The target was gamma-aminobutyric acid receptor-associated protein-like 2.

Target sequence: MKWMFKEDHSLEHRCVESAKIRAKYPDRVPVIVEKVSGSQIVDIDKRKYLVPSDITVAQFMWIIRKRIQLPSEKAIFLFVDKTVPQSSLTMVQLYEKEKDEDGFLYVAYSGENTFGFQGPVLG

Starting antibody Fv (VH and VL each numbered sequentially): VH: QVQLQQSGAEVMKPGASVKISCKGTGYTFTSYYMEWVKQRPGHGLERIGEIRPKTGRANYNEKFRGKATFTADKSSKTAYMQLSSLTSEDSAVYYCAREGDNRPGYVYWGQGTSVTVSS VL: DVLMTQTPLSLPVSLGDQASISCRSSQSHLYSNGTTYLEWYLQKPGQSPKLLIYKVSKRASGVPDRFSGSGSGTDFTLKISRVEAEDLGVYYCFQNDDLTRTFGGGTKLEIK

Predicted starting complex, target first:
């Protein structure tokens, strides 16, 4: 994945920023949300989120849907490391499992099952 | 600084398997995907796929699914590619590569490993 | 599946000439932020490939300003304003998209 956040900020800066967020907001996790290139879904206007630790992936998907004003009949898929995460995980569970070396969790979204043939879907 | 050191040349028989290594030094090994590239004489460069050493997750170019298998050992800072059921079409130079820190592009390359499959 | 077509396959030049290498993609690679992830590599004889250009036109560290990249949509060009002996080798374009990453077939730059 090409992450615009990583291109805009050095590794050192991203590490410092995530550490500051975790220290200041211990009940939240820092998440980067970006659209998969080539997807027909609407672009998101904000990419850095402080997400409550105790909400589920399903609830976070709903937050993204509302942010991009996605009609209820349109599909959205979330990907972490090119894999669909379990919707029942809490965001802190997902964060600790899948966070990047820079301390941010990177979440891609698409209107299609974009990585369906790239590897197994992990449950 | 950043160095990718590959294992030596291999001469193999058809039907065998071979395992190539790529040791990454001068950076945090688990922080970057390791990319693999094939160069067959007269055929240019082909991307095989990538592995994330932190998780062991691999993504393959569909052409190489079932042919190549990636693994990584975090303690030795070494990525591996195994090629199975070797044929003459697998005779090539194989490279490992890594992207740059803040920009796209394969900035770091191993020296290459020659695999020769002889009848 | 993305197909990357380079022309010419071989480009004989005299030292000091301008050289121009074309790369055509079967699909547009424009990201929503206006960025295209198209790269150029040089492989000198007996060496590993080296990154020259990324994002169509940005030179990698240490790459001389006689190298320039341009293009948009599906058509991209690498130009060398004055060819030097160290520029000889095979040039590859590379589409570095989220979904597919594909090299062109290569263009050999050689002396007449």
């Amino acid at each position: 994945m090409k992450w615009m956040f990583k291109e805009d900020h050095s590794l050192e800066h991203r590490c410092v920023e995530s550490a500051k967020i975790r220290a200041k907001y211990p009940d939240r996790v820092p998440v980067i949300v970006e659209k998969v290139s080539g997807s027909q879904i609407v672009d998101i206007d904000k990419r850095k989120y402080l997400v409550p630790s105790d909400i589920t992936v399903a609830q976070f998907m709903w937050i993204i849907r509302k942010r991009i004003q996605l009609p209820s009949e349109k599909a959205i898929f979330l990907f972490v490391d090119k894999t669909v995460p379990q919707s029942s995980l809490t965001m802190v569970q997902l964060y600790e499992k899948e966070k990047d070396e820079d301390g941010f969790l990177y979440v891609a979204y698409s209107g299609e099952n974009t990585f369906g043939f790239q590897g197994p879907v992990l449950g | 600084q950043v160095q990718l050191q590959q294992s030596g040349a291999e001469v193999m028989k058809p039907g065998a398997s071979v395992k190539i290594s790529c040791k990454g030094t001068g950076y945090t090994f688990t922080s970057y995907y390791m990319e693999w590239v094939k160069q067959r004489p007269g055929h240019g460069l082909e991307r095989i796929g990538e592995i994330r050493p932190k998780t062991g997750r691999a993504n393959y170019n569909e052409k190489f699914r079932g042919k190549a298998t990636f693994t990584a050992d975090k303690s030795s800072k070494t990525a591996y590619m195994q090629l199975s059921s070797l044929t003459s079409e697998d005779s090539a130079v194989y490279y490992c590569a890594r992207e740059g820190d803040n920009r796209p592009g394969y900035v770091y390359w191993g020296q290459g490993t020659s695999v020769t499959v002889s009848s | 599946d993305v197909l990357m077509t380079q022309t010419p396959l071989s480009l004989p030049v005299s030292l000091g000439d301008q050289a121009s290498i074309s790369c055509r993609s079967s699909q547009s690679h424009l990201y929503s932020n206006g960025t295209t992830y198209l790269e150029w590599y040089l492989q000198k004889p007996g060496q590993s490939p080296k990154l020259l250009i990324y994002k169509v036109s940005k030179r990698a560290s240490g790459v001389p300003d006689r190298f320039s990249g341009s293009g948009s949509g599906t058509d991209f060009t690498l130009k060398i304003s004055r060819v030097e002996a160290e520029d000889l080798g095979v040039y590859y374009c590379f589409q570095n998209d989220d979904l597919t990453r594909t090299f062109g077939g290569g263009t050999k730059l050689e002396i007449k």

All binding outcomes were predicted from modeled target–binder complexes, and neither structures nor outcomes were measured.

The first variant changed VH Thr30 to Ile and VH Glu50 to Phe. Thr30 had grazed target Glu101, and Glu50 had formed a salt bridge with target Lys82. With these mutations installed, the binder was predicted to be far inferior to the starting design, the initial reference. No reliable pose emerged, possibly because Phe could not balance the lysine's charge.

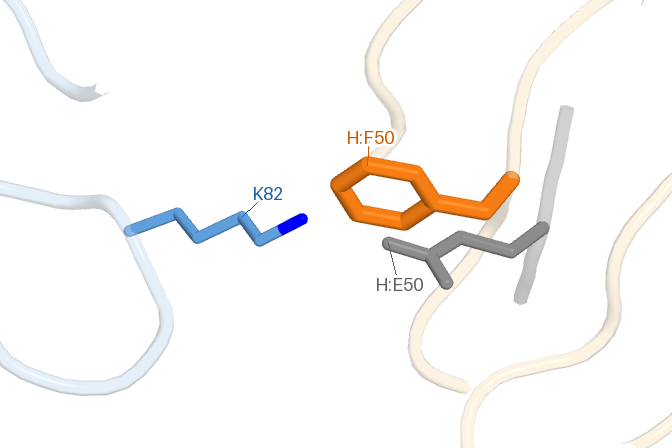
VH Glu50 to Phe beside target Lys82, with the old side chain gray, the new one orange and the target blue. Here and below, any dashes link polar atoms that lie close in one sampled model; only those that persist from model to model count as bonds in the text.

VH Glu99 to Leu was combined with VL Tyr37 to Glu and VL Asp98 to Glu. All three residues had touched target Lys2, Glu99 only lightly. Tyr37 had also contacted target Met4 and Glu7, while Asp98 had contacted Met1 and hydrogen-bonded to the Lys2 and Ser37 backbones. The combination appeared highly detrimental to predicted binding. Its placement was uncertain, perhaps because every mutation disturbed the surroundings of Lys2.

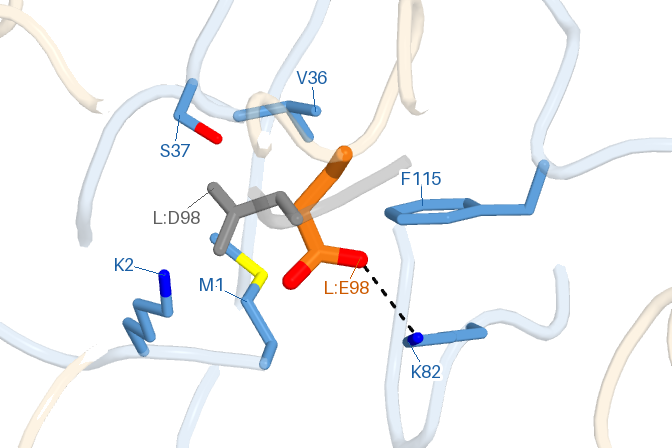
VL Asp98 to Glu near target Met1, Lys2 and Ser37.

The binder was next changed by VH Ser31 to Ala and VH Asn102 to Gly. Ser31 had rested against target Glu101, and Asn102 had touched target Ser10 and hydrogen-bonded to the Leu11 backbone. Predicted binding was enhanced, and this variant became the reference. In a shifted pose, Ala31 reached Leu11 as well as Glu101, while Gly102 skimmed target Lys6 and Glu7. VH Thr28 and Thr30 engaged Glu101, and VH Arg52 gained a salt bridge with target Asp100. The smaller side chains may have allowed closer seating.

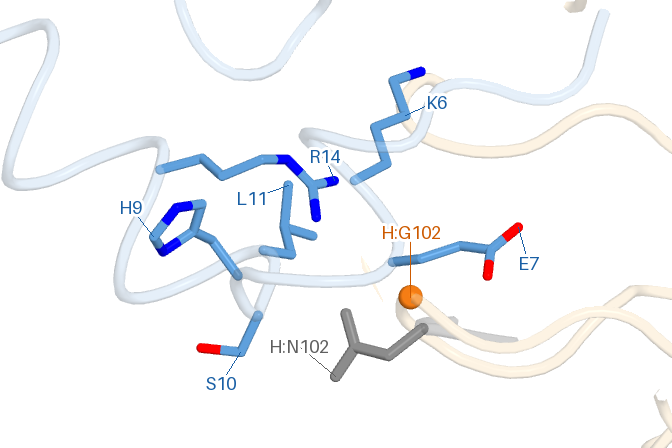
VH Asn102 to Gly near target Lys6, Glu7, Ser10 and Leu11.

VH Lys54 to Asp and VH Asp101 to Glu altered residues that had formed salt bridges with target Glu101 and Arg14, respectively. Modeled binding fell far below the reference, and no dependable pose was found. Asp54 would have faced acidic target residues, and the longer glutamate may have spoiled the hydrogen bond from VH Asp101 to the target Leu11 backbone.

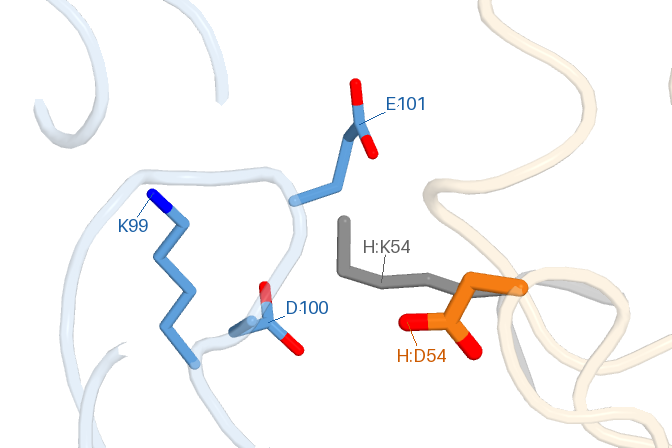
VH Lys54 to Asp, overlaid on the earlier pose, near target Lys99, Asp100 and Glu101.

VL Tyr31 to Ser was paired with VL Thr100 to Pro. Tyr31 had lain against target Lys2 and Ser37, whereas Thr100 had made no persistent contact. The resulting binder was predicted to be much poorer. Its pose was unresolved, and either lost aromatic packing or a proline-distorted CDR-L3 could have been responsible.

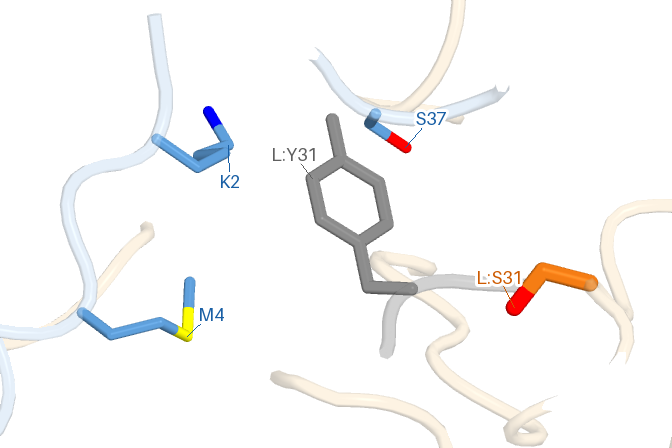
VL Tyr31 to Ser, overlaid on the earlier pose, near target Lys2, Met4 and Ser37.

Another variant carried VL Tyr37 to Glu and VL Leu99 to Tyr. Tyr37 had contacted target Lys2 and hydrogen-bonded to Glu7, and Leu99 had nestled against target Phe115 and Phe117. The pair appeared strongly unfavorable for computed binding and gave no trustworthy pose. Glutamate may have repelled Glu7, while tyrosine may have fitted the leucine's site poorly.

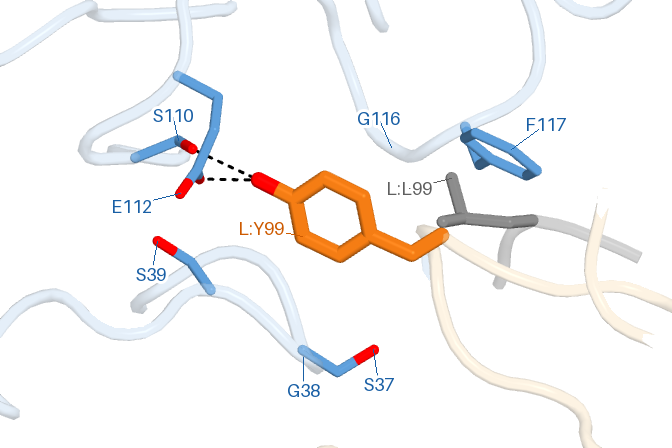
VL Leu99 to Tyr near target Ser37, Gly38 and Phe117.

VH Ala31 was returned to Ser alongside VL Tyr31 to Ser and VL Ala60 to Phe. Ala31 had touched target Leu11 and Glu101, Tyr31 had touched Lys2 and Ser37, and Ala60 had lacked a stable contact. Severe impairment of predicted binding followed. Neither new VL residue engaged the target, and VH Ser31 only brushed Glu101. The pose moved, undoing the earlier gains at VH Thr28, Thr30 and Arg52. Lost packing at both positions 31 was a plausible cause.

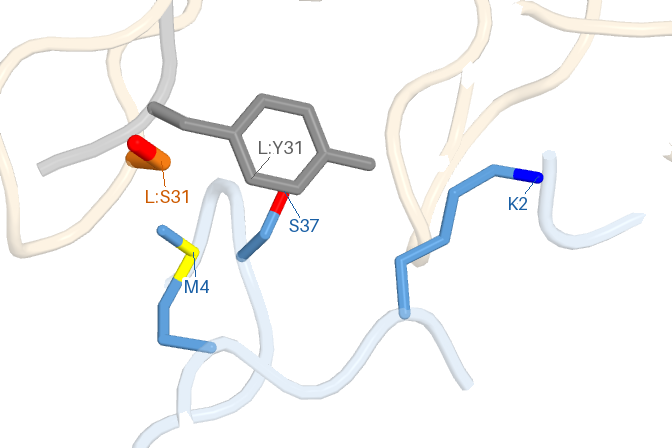
VL Tyr31 to Ser beside target Lys2, Met4 and Ser37.

Three VL mutations came together: Ser32 to Gly, Tyr37 to Asn and Leu99 to Val. Ser32 had grazed target Asp43, Tyr37 had met Lys2 and Glu7, and Leu99 had met Phe115 and Phe117. Predicted binding was sharply down against the reference, with no credible pose. Because Asn is neutral, the common problem at position 37 may have been loss of the ring rather than added charge.

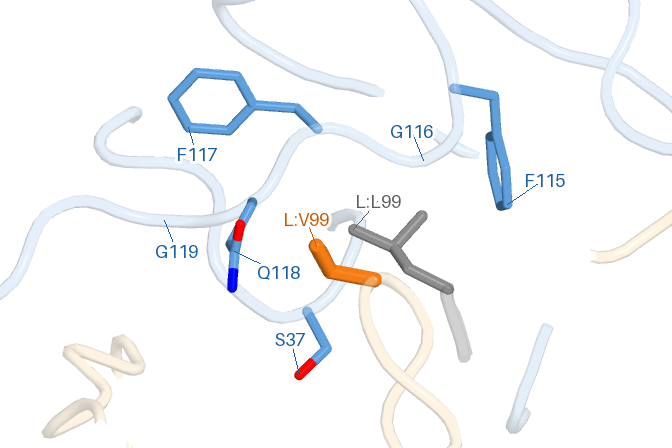
VL Leu99 to Val near target Ser37, Phe115 and Phe117.

VH Thr30 to Asp and VH Asn59 to Leu replaced a hydrogen-bond partner of target Glu101 and a marginal neighbor of Lys82, respectively. The binder was predicted to be inferior. In an altered pose, Leu59 and VH Tyr33 leaned on Lys82, but Asp30 made no lasting contact and VH Lys54 lost its salt bridge with Glu101. Repulsion between Asp30 and Glu101 may have outweighed the added packing.

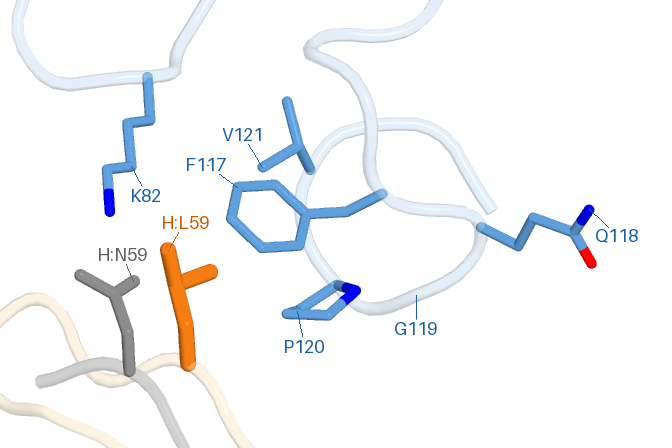
VH Asn59 to Leu near target Lys82, Phe117 and Gln118.

VH Thr30 to Glu, Asn59 to Tyr and Pro104 to Ser were introduced jointly. Thr30 had hydrogen-bonded to target Glu101, while Asn59 and Pro104 had lightly touched Lys82 and Glu7, respectively. The set appeared very damaging to modeled binding, and the pose was indeterminate. An acid again confronted Glu101, although the other mutations could have contributed.

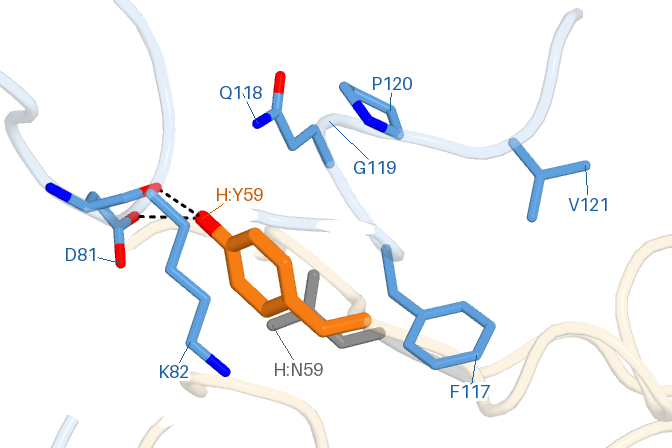
VH Asn59 to Tyr near target Asp81, Lys82 and Phe117.

The reference was also changed by VH Arg52 to Leu, VH Asp101 to Thr and VL Lys55 to Ala. These residues had formed salt bridges with target Asp81 and Asp100, Arg14, and Glu7, respectively. The predicted consequence was a large impairment. No convincing pose remained, probably because several polar anchors were removed at once.

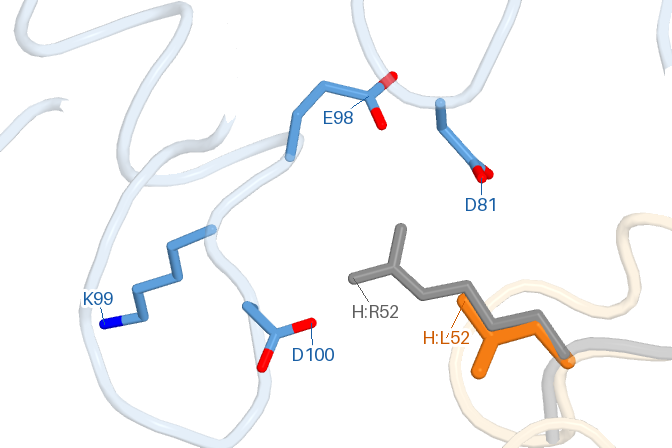
VH Arg52 to Leu, overlaid on the earlier pose, near target Asp81 and Asp100.

VH Arg103 to Lys, VL Gly34 to Ser and VL Thr36 to Ile involved residues with no consistent target contact. Computed binding rose, making this variant the new reference. Ser34 hydrogen-bonded to target Lys35, Lys103 skimmed Glu7, and Ile36 made no steady contact. As the pose shifted, VL Tyr37, Asp97 and Asp98 gained packing along target Val36 to Gly38, while VH Thr28, VH Asp101 and VL Tyr31 each lost a contact. A better VL fit along this loop may have explained the gain.

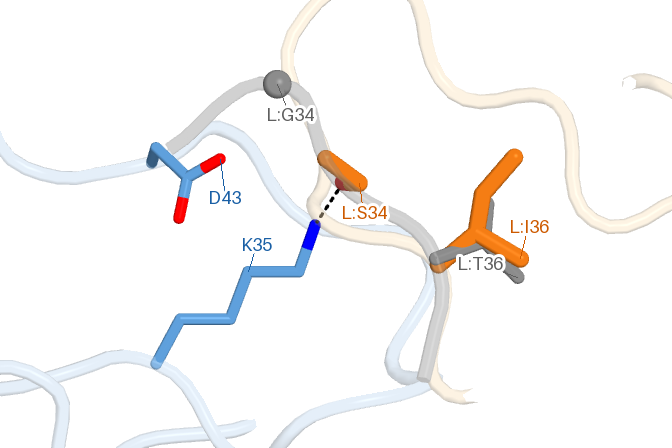
VL Gly34 to Ser and Thr36 to Ile near target Lys35 and Asp43, with the old binder overlaid on the new pose.

VH Thr55 to His accompanied VH Val107 to Ile. Thr55 had hydrogen-bonded to target Asp81, and Val107 had made no regular contact. With both installed, the binder was predicted to be superior and became the reference. His55 only brushed target Asp81, Val121 and Leu122, and Ile107 remained unengaged, so the contacts did not explain the improvement.

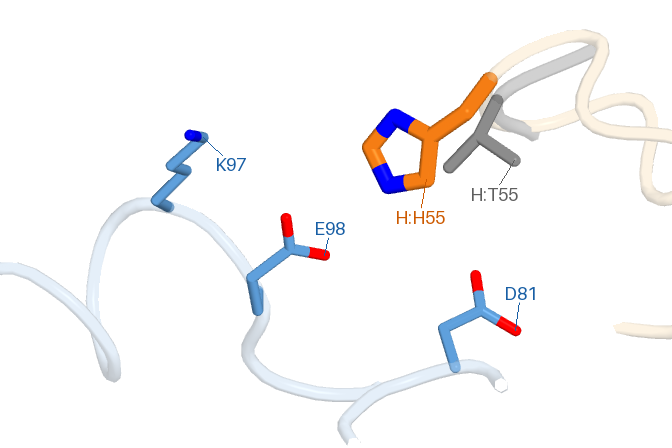
VH Thr55 to His near target Asp81, Lys97 and Glu98.

VH Arg52 to Asn was tested with VL Tyr37 to Trp. Arg52 had formed salt bridges with target Asp81 and Asp100, and Tyr37 had rested on Lys2 and Ser37. Together they appeared inconsequential for predicted binding and were not retained. Asn52 hydrogen-bonded to Asp81, Trp37 added a contact with target Met4, and VH His55 hydrogen-bonded to Glu98. These interactions may have offset the lost salt bridges.

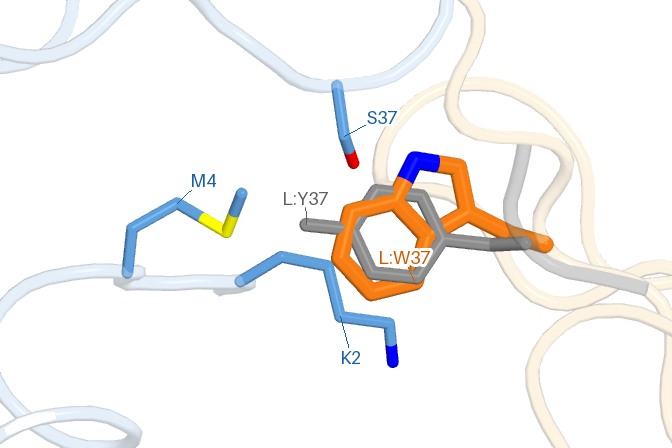
VL Tyr37 to Trp beside target Lys2, Met4 and Ser37.

The best design carried VH Ala31, His55, Gly102, Lys103 and Ile107, with VL Ser34 and Ile36. It had a confidently modeled interface and was predicted to bind far better than the starting design.

Final sequence: VH: QVQLQQSGAEVMKPGASVKISCKGTGYTFTAYYMEWVKQRPGHGLERIGEIRPKHGRANYNEKFRGKATFTADKSSKTAYMQLSSLTSEDSAVYYCAREGDGKPGYIYWGQGTSVTVSS VL: DVLMTQTPLSLPVSLGDQASISCRSSQSHLYSNSTIYLEWYLQKPGQSPKLLIYKVSKRASGVPDRFSGSGSGTDFTLKISRVEAEDLGVYYCFQNDDLTRTFGGGTKLEIK

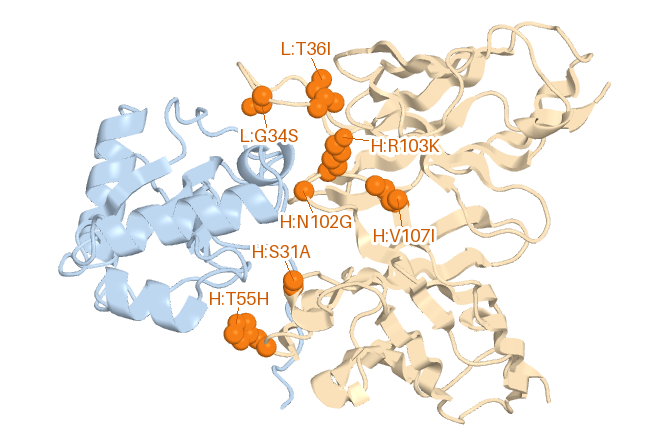
The final complex, with the target pale blue, the binder pale orange and the mutated side chains as orange spheres.

Because mutations were tested in groups, preferences at single positions remained inferences. The predictions favored complementary charges: acidic VH Glu50, Glu99 and Asp101 opposite target Lys82, Lys2 and Arg14, and basic VH Lys54, VH Arg57 and VL Lys55 toward the target's Glu98–Glu101 stretch and Glu7. Target Asp81 appeared to need a polar partner at VH 52, either Arg or, alongside VL Trp37, Asn. Around target Lys2 and Lys35–Gln40, the models favored aromatic rings at VL 31 and 37, hydrogen bonding from VL Ser34 and Asp98, and packing from VL Leu99. Small residues were preferred at VH 31 and 102. The predictions argued against acids at VH 30 or 54 near target Glu101, loss of either VL ring, and nonpolar replacements for salt-bridging residues.